Q: Which surface does this antibody Fv cover on its target, a lasso peptide biosynthesis PqqD family chaperone from Cellulosilyticum?

Target: MKKEKKLFGKEQLTLQSIVIQKKEMYLTDLDEDKVMMDLDSGNYYALNSVGASIWEAIEEAISIEAVVQKLMDEYEVEQDVCTSQVINYLQLLYNSDLIMSMN

Starting design: VH: EVQLVESGGGLVQPGGSLRLSCVASGFTFSDYGMNWVRQAPGKGLEWLSYISDDGSTIYYADSVKGRFTISRDNAKNSMYLQMNSLRAEDTAVYYCVRGDINDLIVSEENYKKSWGQGTLVTVSS VL: DIVMTQSPLSLPVTPGEPASISCRSSQSPSFIRYIYLDWYLQKPGQSPQLLIYLKSLRLSGVPDRFSGSGSGTDFTLKISRVEAEDVGVYYCMQNNNGLTFGQGTRLEIK

Modelled complex:
Amino acid sequence: MKKEKKLFGKEQLTLQSIVIQKKEMYLTDLDEDKVMMDLDSGNYYALNSVGASIWEAIEEAISIEAVVQKLMDEYEVEQDVCTSQVINYLQLLYNSDLIMSMN
Amino acid sequence: EVQLVESGGGLVQPGGSLRLSCVASGFTFSDYGMNWVRQAPGKGLEWLSYISDDGSTIYYADSVKGRFTISRDNAKNSMYLQMNSLRAEDTAVYYCVRGDINDLIVSEENYKKSWGQGTLVTVSS
Amino acid sequence: DIVMTQSPLSLPVTPGEPASISCRSSQSPSFIRYIYLDWYLQKPGQSPQLLIYLKSLRLSGVPDRFSGSGSGTDFTLKISRVEAEDVGVYYCMQNNNGLTFGQGTRLEIK
């Protein structure tokens, strides 16, 4: 009810959504993990290698369904787990204005 | 220049109530989530509650759920903690803390986390 | 329901010697998200201050004798050469829809 008015970006992403990076980031390694730096804002974003693969996959416009399929080809993960975690992760990036929805 | 100033601490009897305030300055208060953290004398840090920037998301630690209520008034750059049914184990220094509670997406300002000086609450008969 | 477990809880150190503090999270790792861990120092009579964030990044102004590392659920803070100003209680902390602190490790000069 009250929360519906507070969604950043106004839309909820779905498997059919087309997404793309909104701005370039500086990636660096942190042990086995990655950190993205937005040098303009000074913000940091923590990623594991899977998160970095997602970020790389959306360098060009791509559907979330295709992102999920790419990860299913690369990693051993249940489809429903992969789908829900990818959508939730991309939604957070979208709400943080780091990616755009083309639809 | 980020400043967080807690107030409202004092001596209170068991079963009593107290309302703590945290006044913020030096940043845009309405852009940040806020926390209450306490420390009993000689003990470690215990997180109590979080409230999101617009107040729409609130979390409580199990130890205070149902007794404490977090709130904020962005027009006054203030956060509050209403403490009811106080117990001796609630005796502590109470800190307001600016910052995120998730590790997926962070900002430099949230990771610096700003702490107030604390206000002492003593619950004693 | 996440617990952060520090070891040791008390750490007497001779000045100039190294110190090492361990922290373990009870949270299981997820497919996309890692456990990232912060280290705080609370000097006597002061509020806690951040030293290390995102496991191993030093906050600006923190001496390079402090370093953090770890993987999975196991994390370590090292001080290569302890100085008198390093006295205090060290806490590890994890974000997890709340702030979960370890019990604290009291570092003392012996």
């Amino acid at each position: 009810m009250k929360k519906e008015k507070k969604l950043f970006g106004k839309e909820q992403l779905t498997l059919q959504s087309i997404v793309i990076q909104k701005k370039e980031m500086y990636l660096t390694d942190l042990d086995e993990d990655k950190v993205m730096m937005d040098l303009d804002s000074g913000n940091y974003y923590a990623l594991n290698s899977v998160g970095a693969s997602i970020w790389e996959a959306i360098e060009e416009a791509i559907s979330i369904e295709a992102v999920v399929q790419k990860l299913m080809d690369e990693y051993e993960v249940e489809q429903d787990v992969c789908t829900s975690q990818v959508i939730n992760y991309l939604q957070l990036l979208y709400n943080s204005d780091l990616i755009m929805s083309m639809n | 220049e980020v400043q967080l100033v807690e107030s409202g601490g004092g001596l209170v009897q068991p079963g009593g109530s107290l309302r703590l305030s945290c006044v913020a300055s030096g940043f845009t208060f309405s852009d940040y989530g806020m926390n209450w953290v306490r420390q009993a004398p000689g003990k470690g840090l215990e997180w109590l509650s979080y409230i999101s920037d617009d107040g729409s998301t609130i979390y409580y630690a199990d130890s205070v759920k149902g007794r404490f209520t977090i709130s904020r008034d962005n027009a006054k750059n203030s956060m509050y903690l209403q403490m009811n049914s106080l117990r001796a184990e609630d005796t502590a220094v109470y800190y307001c803390v600016r910052g995120d509670i998730n590790d997926l997406i962070v900002s430099e300002e949230n990771y610096k986390k700003s702490w107030g000086q604390g206000t002492l609450v003593t619950v004693s008969s | 329901d996440i617990v952060m477990t520090q070891s040791p809880l008390s750490l007497p150190v001779t000045p100039g010697e190294p110190a090492s503090i361990s922290c373990r999270s009870s949270q299981s790792p997820s497919f996309i998200r890692y456990i990232y861990l912060d280290w705080y120092l609370q000097k006597p009579g002061q509020s806690p201050q951040l030293l290390i964030y995102l496991k191993s990044l030093r906050l600006s102004g923190v001496p390079d004798r402090f370093s953090g590392s770890g993987s999975g659920t196991d994390f370590t803070l090292k001080i290569s050469r302890v100085e008198a100003e390093d006295v205090g209680v060290y806490y590890c902390m994890q974000n997890n829809n709340g702030l979960t602190f370890g019990q604290g490790t009291r570092l003392e000069i012996k």

A: It covers a largely hydrophobic patch among the helices, mainly with CDR-L1, and the adjoining strands, where CDR-H3 pairs its backbone with the target's Tyr44. All structures and binding outcomes here are computed, and none has been measured. H: and L: mark the binder's heavy and light chains, each numbered sequentially; unprefixed residues are the target's. Each mutant is built on, and compared with, the best design so far.

Q: Is the target bound less tightly after H:Asp54→Gln + L:Tyr53→Ile?

A: Yes, far less tightly, by prediction. H:Asp54 in CDR-H2 only grazes Lys6, and the framework's L:Tyr53 only grazes Tyr44. The mutant cannot be placed reliably, and such marginal contacts do not explain why.

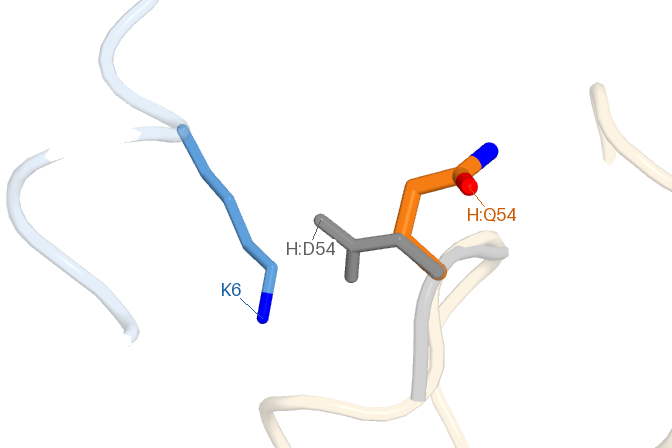
H:Asp54→Gln near Lys6, overlaid on the earlier pose, with the old side chain gray, the new one orange and target residues blue. Dashes in these pictures mark polar contacts in a single prediction; the description keeps to bonds found in a majority of the models.

Q: Does L:Tyr36→Phe weaken or strengthen the grip?

A: It greatly weakens the predicted grip. This CDR-L1 tyrosine rests against Ala46. Phenylalanine lacks only the hydroxyl, yet no dependable pose emerges, which that contact does not account for.

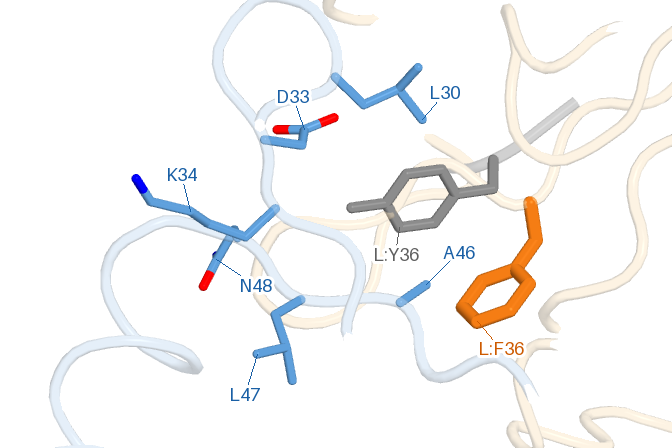
L:Tyr36→Phe overlaid on the earlier pose, near Asp33, Ala46 and Asn48.

Q: What affinity change is expected for L:Ile32→Pro + L:Tyr34→Leu?

A: A large predicted decrease. In CDR-L1, L:Ile32 nestles among Ile54, Gln85, Val86 and Tyr89 while its backbone hydrogen-bonds to Asn48. L:Tyr34 hydrogen-bonds to Asp33 and touches Asn48. The mutant's placement is uncertain, and either mutation could be responsible.

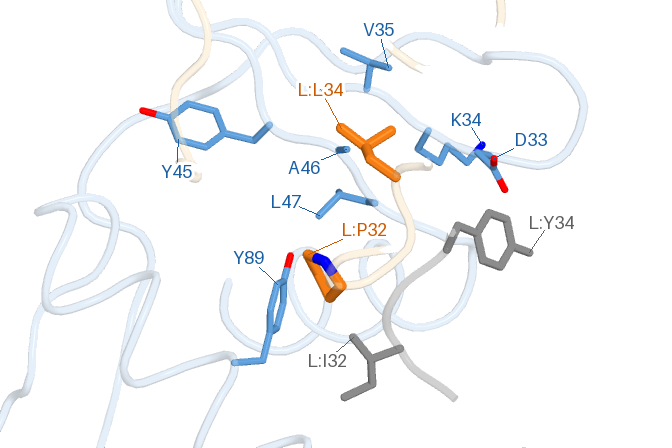
L:Ile32→Pro + L:Tyr34→Leu overlaid on the earlier pose, near Asp33, Ala46 and Tyr89.

Q: In which direction does H:Glu108→Gln + L:Phe31→Val push binding?

A: Downward, in the prediction, leaving no reliable pose. H:Glu108 in CDR-H3 merely brushes Gly42, Asn43 and Tyr44, whereas L:Phe31 in CDR-L1 fills a pocket of Val50, Leu71, Tyr75, Val77 and Cys82. Valine may be too small there, though the pair does not isolate it.

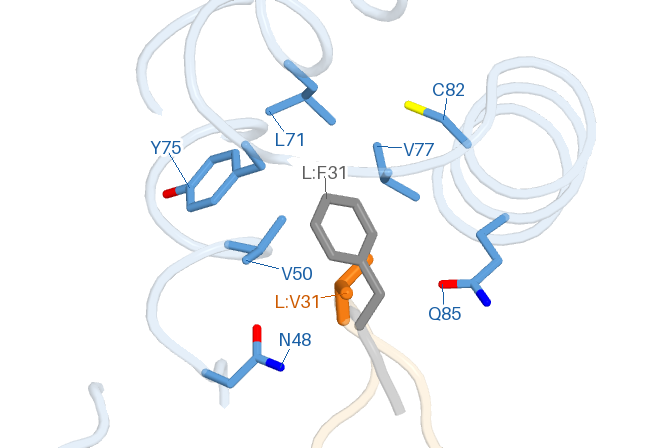
L:Phe31→Val with Val50, Leu71, Tyr75, Val77 and Cys82.

Q: Suppose H:Glu108→Tyr + L:Tyr36→Ile is present. Does the Fv become a poorer binder?

A: No, it is predicted to be about as good as before. H:Tyr108 settles against Tyr44, while L:Ile36 gives up the Ala46 contact. Gain and loss may cancel. Isoleucine also has no hydroxyl, so losing that group is an incomplete explanation for the phenylalanine result. The starting design remains the best so far.

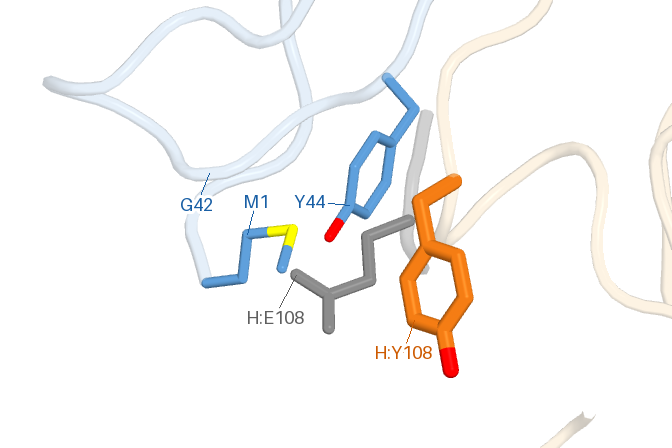
H:Glu108→Tyr with Met1, Gly42 and Tyr44.

Q: Is the target held less tightly after L:Arg33→Phe + L:Tyr34→Pro?

A: No, far more tightly, as modelled. L:Arg33 hardly reaches Asn48, but L:Phe33 makes a backbone hydrogen bond to it and lies against Tyr89 and Leu92. L:Pro34 trades the tyrosine's contacts for Ala46, which L:Tyr36 releases.

The pose shifts, and CDR-H3 engages further: H:Leu104 pairs backbones with Ala46, and H:Val106 reaches Tyr45 and Ala46. The ring plausibly suits this greasy surface while proline shapes the loop, but their shares are unresolved. Both carry forward in the best design so far.

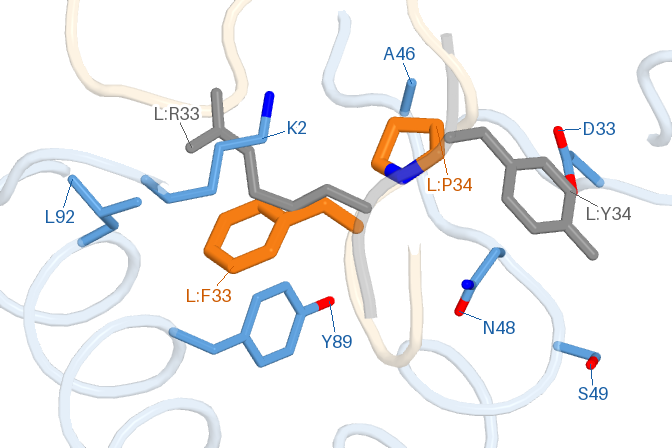
L:Arg33→Phe + L:Tyr34→Pro with Asp33, Ala46, Asn48, Tyr89 and Leu92.

Q: Does L:Ile32→Met + L:Tyr36→Phe loosen or tighten the grip?

A: It loosens it greatly, by computation. Methionine keeps the isoleucine's contacts and adds Val50, but L:Phe31 loses Cys82, and L:Phe36 drops the tyrosine's contact with Lys2. Since L:Tyr36→Phe is costly alone in the starting design, methionine cannot simply be blamed.

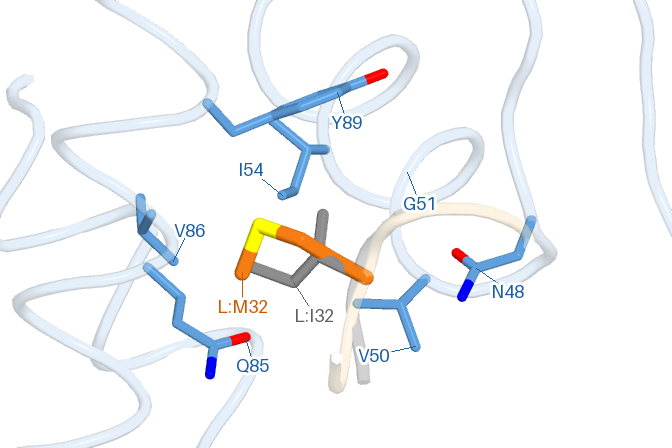
L:Ile32→Met with Val50, Ile54, Gln85, Val86 and Tyr89.

Q: What is the expected affinity change for H:Gly33→Ser + L:Ile35→Ala?

A: None to speak of is predicted. The CDR-H1 position makes no lasting target contact either way, and the CDR-L1 position only skims Asp33. Nearby, L:Ile32 gains a backbone-to-backbone hydrogen bond with Asn48 and L:Phe31 loses Gln85. Both mutated sites seem peripheral, and neither mutation is kept.

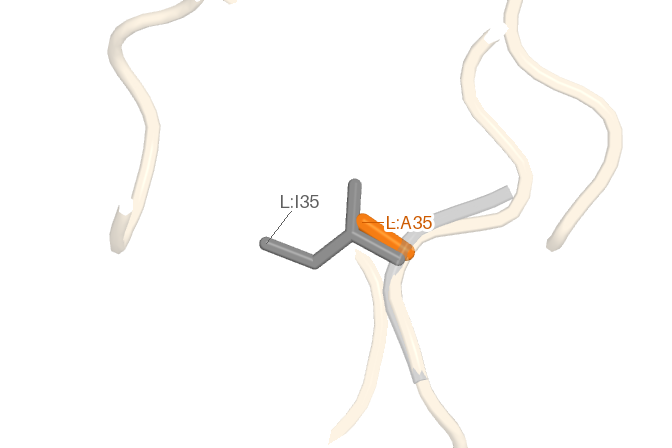
L:Ile35→Ala, with no target residue close enough to draw.

Q: Which way does L:Pro34→Val + L:Ser56→Met move binding?

A: Sharply downward, according to the prediction. L:Pro34 sits against Ala46, and L:Ser56 in CDR-L2 lightly touches Leu30 and Asp31. The mutant has no trustworthy pose. Losing proline's constraint or adding methionine's bulk could each contribute.

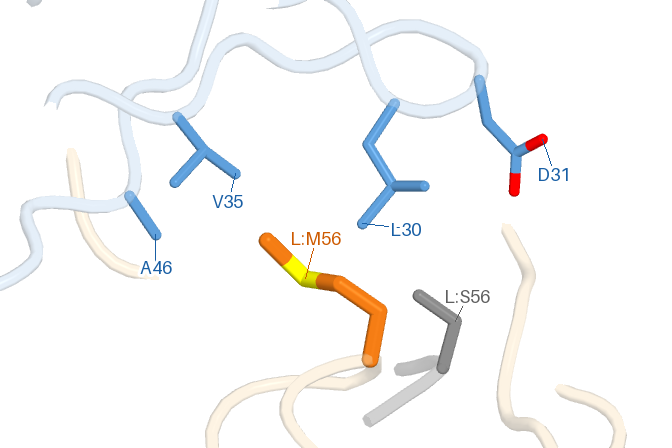
L:Ser56→Met with Leu30, Asp31, Val35 and Ala46.

Q: Suppose L:Ile32→Pro is present alone. Is this a poorer binder?

A: Yes, a far poorer one is predicted. Proline keeps the backbone bond to Asn48 and most neighbors, exchanging Val86 for Val50. However, L:Phe31 loses its own bond to Asn48, along with Tyr75 and Val77. The rigid ring probably pulls the adjacent phenylalanine partly out of its pocket.

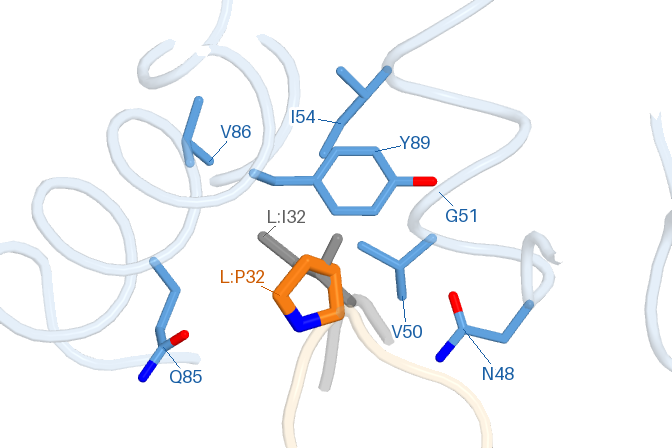
L:Ile32→Pro with Asn48, Val50, Ile54, Val86 and Tyr89.

Q: Is the target bound less tightly after H:Asp103→Lys?

A: No, more tightly, in the model. This CDR-H3 aspartate just brushes Leu92, and lysine has no persistent target contact. Next door, H:Asn102 gains a hydrogen bond to Ser96, while L:Tyr36 leaves Lys2. The benefit seems indirect, perhaps through loop positioning. Lysine joins the best design so far.

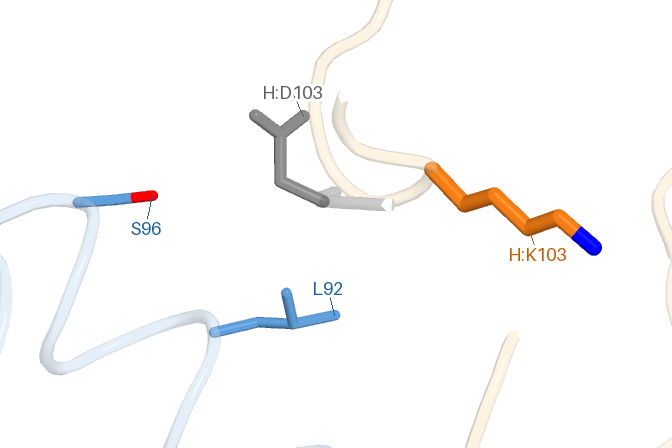
H:Asp103→Lys with Leu92 and Ser96.

Q: Does H:Val106→Met + L:Ser56→Thr weaken or strengthen the grip?

A: It strengthens the predicted grip. Methionine retains the backbone pairing with Tyr44 and the packing against Tyr44, Tyr45 and Ala46, and extends to Val35. H:Asn102 also closes on Leu92. Threonine loses the hydrogen bond that L:Ser56 by now makes to Asp31. A longer hydrophobic side chain plausibly covers the strands better, though methionine is not tested alone. Both mutations are carried forward.

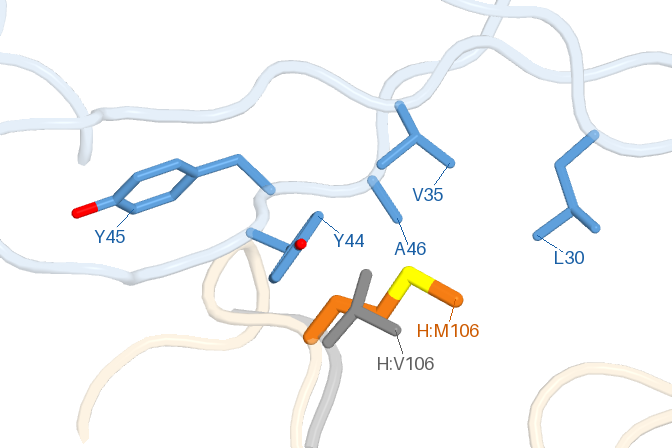
H:Val106→Met with Leu30, Val35, Tyr44, Tyr45 and Ala46.

Q: What affinity change is expected for L:Pro34→Gly?

A: A predicted decrease. Proline now lies against Asp33, Ala46 and Leu47, whereas glycine only grazes Asn48, and L:Phe33 loses its backbone bond to Asn48. New contacts from L:Ile32 to Val50, L:Phe33 to Gln85 and L:Ile35 to Asp33 do not compensate. Proline probably supplies both packing and loop shape.

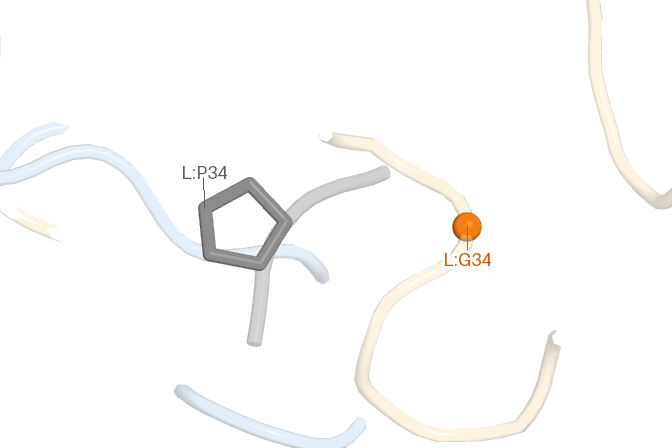
L:Pro34→Gly, with the old binder overlaid on the new pose and no target residue close enough to draw.

Q: In which direction does L:Phe33→Arg + L:Pro34→Lys push binding?

A: Steeply downward, as computed, with no credible pose. The pair removes a ring resting on Asn88, Tyr89 and Leu92, together with proline's packing. Flexible, charged side chains probably suit this patch poorly, despite the nearby Glu32 and Asp33, but their effects cannot be separated.

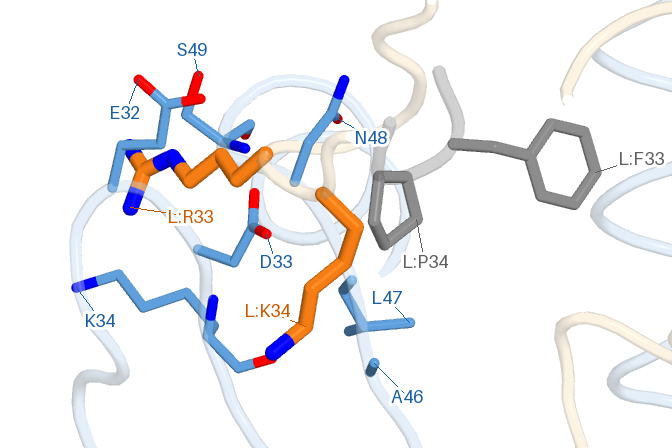
L:Phe33→Arg + L:Pro34→Lys overlaid on the earlier pose, near Glu32, Asp33, Ala46 and Asn48.

Q: Suppose L:Phe31→Ala is present. Does the Fv become a poorer binder?

A: Yes, a much poorer one, by prediction. The backbone bond to Asn48 survives, but all packing against Val50, Leu71, Tyr75, Val77, Cys82 and Gln85 disappears. The pocket appears to need a large side chain, which also fits the valine result.

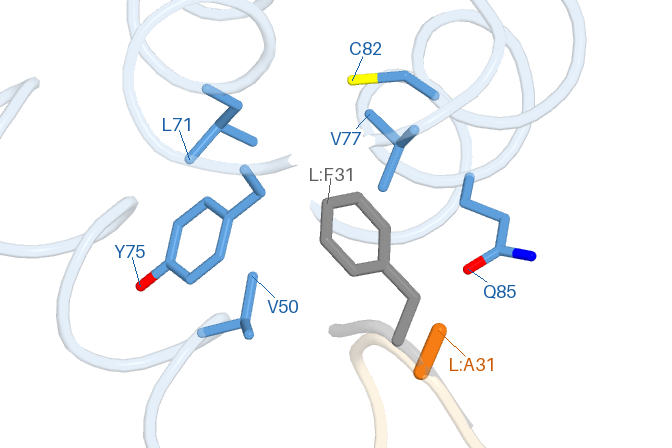
L:Phe31→Ala with Val50, Leu71, Tyr75, Val77, Cys82 and Gln85.

Q: Which design is best overall?

A: The one carrying H:Asp103→Lys + H:Val106→Met + L:Arg33→Phe + L:Tyr34→Pro + L:Ser56→Thr. It is predicted to bind far better than the start, with a confidently modelled interface.

Final design: VH: EVQLVESGGGLVQPGGSLRLSCVASGFTFSDYGMNWVRQAPGKGLEWLSYISDDGSTIYYADSVKGRFTISRDNAKNSMYLQMNSLRAEDTAVYYCVRGDINKLIMSEENYKKSWGQGTLVTVSS VL: DIVMTQSPLSLPVTPGEPASISCRSSQSPSFIFPIYLDWYLQKPGQSPQLLIYLKTLRLSGVPDRFSGSGSGTDFTLKISRVEAEDVGVYYCMQNNNGLTFGQGTRLEIK

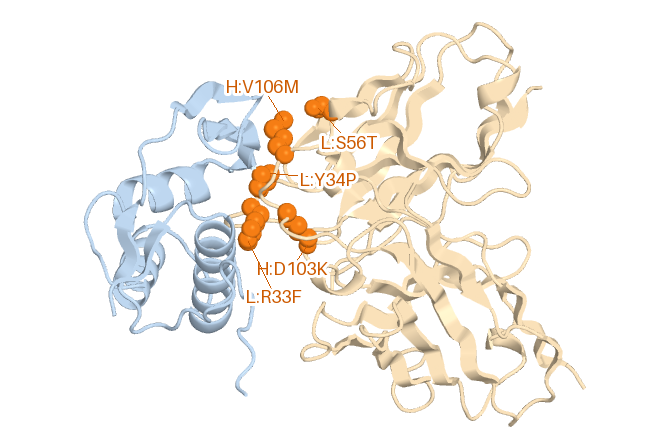
The whole final complex, with the target pale blue, the binder pale orange and side chains that differ from the start as orange spheres.

Q: What does this target want from a binder?

A: The predictions favor a hydrophobic CDR-L1 whose backbone hydrogen-bonds to Asn48. That means a large ring at L:31 in the pocket by Tyr75, a branched aliphatic side chain at L:32 beside Ile54 and Val86, an aromatic at L:33 against Tyr89 and Leu92, and proline at L:34 over Ala46.

They also favor a CDR-H3 that pairs backbones with Tyr44 and Ala46, with hydrophobic H:Leu104, H:Ile105 and H:Met106 spanning Leu93, Tyr45 and Val35, and lysine over aspartate at H:103. Polar contacts complete the modelled interface: H:Asn102 bonds to Ser96, and L:Lys55 forms a salt bridge with Glu32.

They disfavor shrinking L:31, proline at L:32, glycine at L:34, charged residues at L:33 and L:34 together, and phenylalanine at L:36.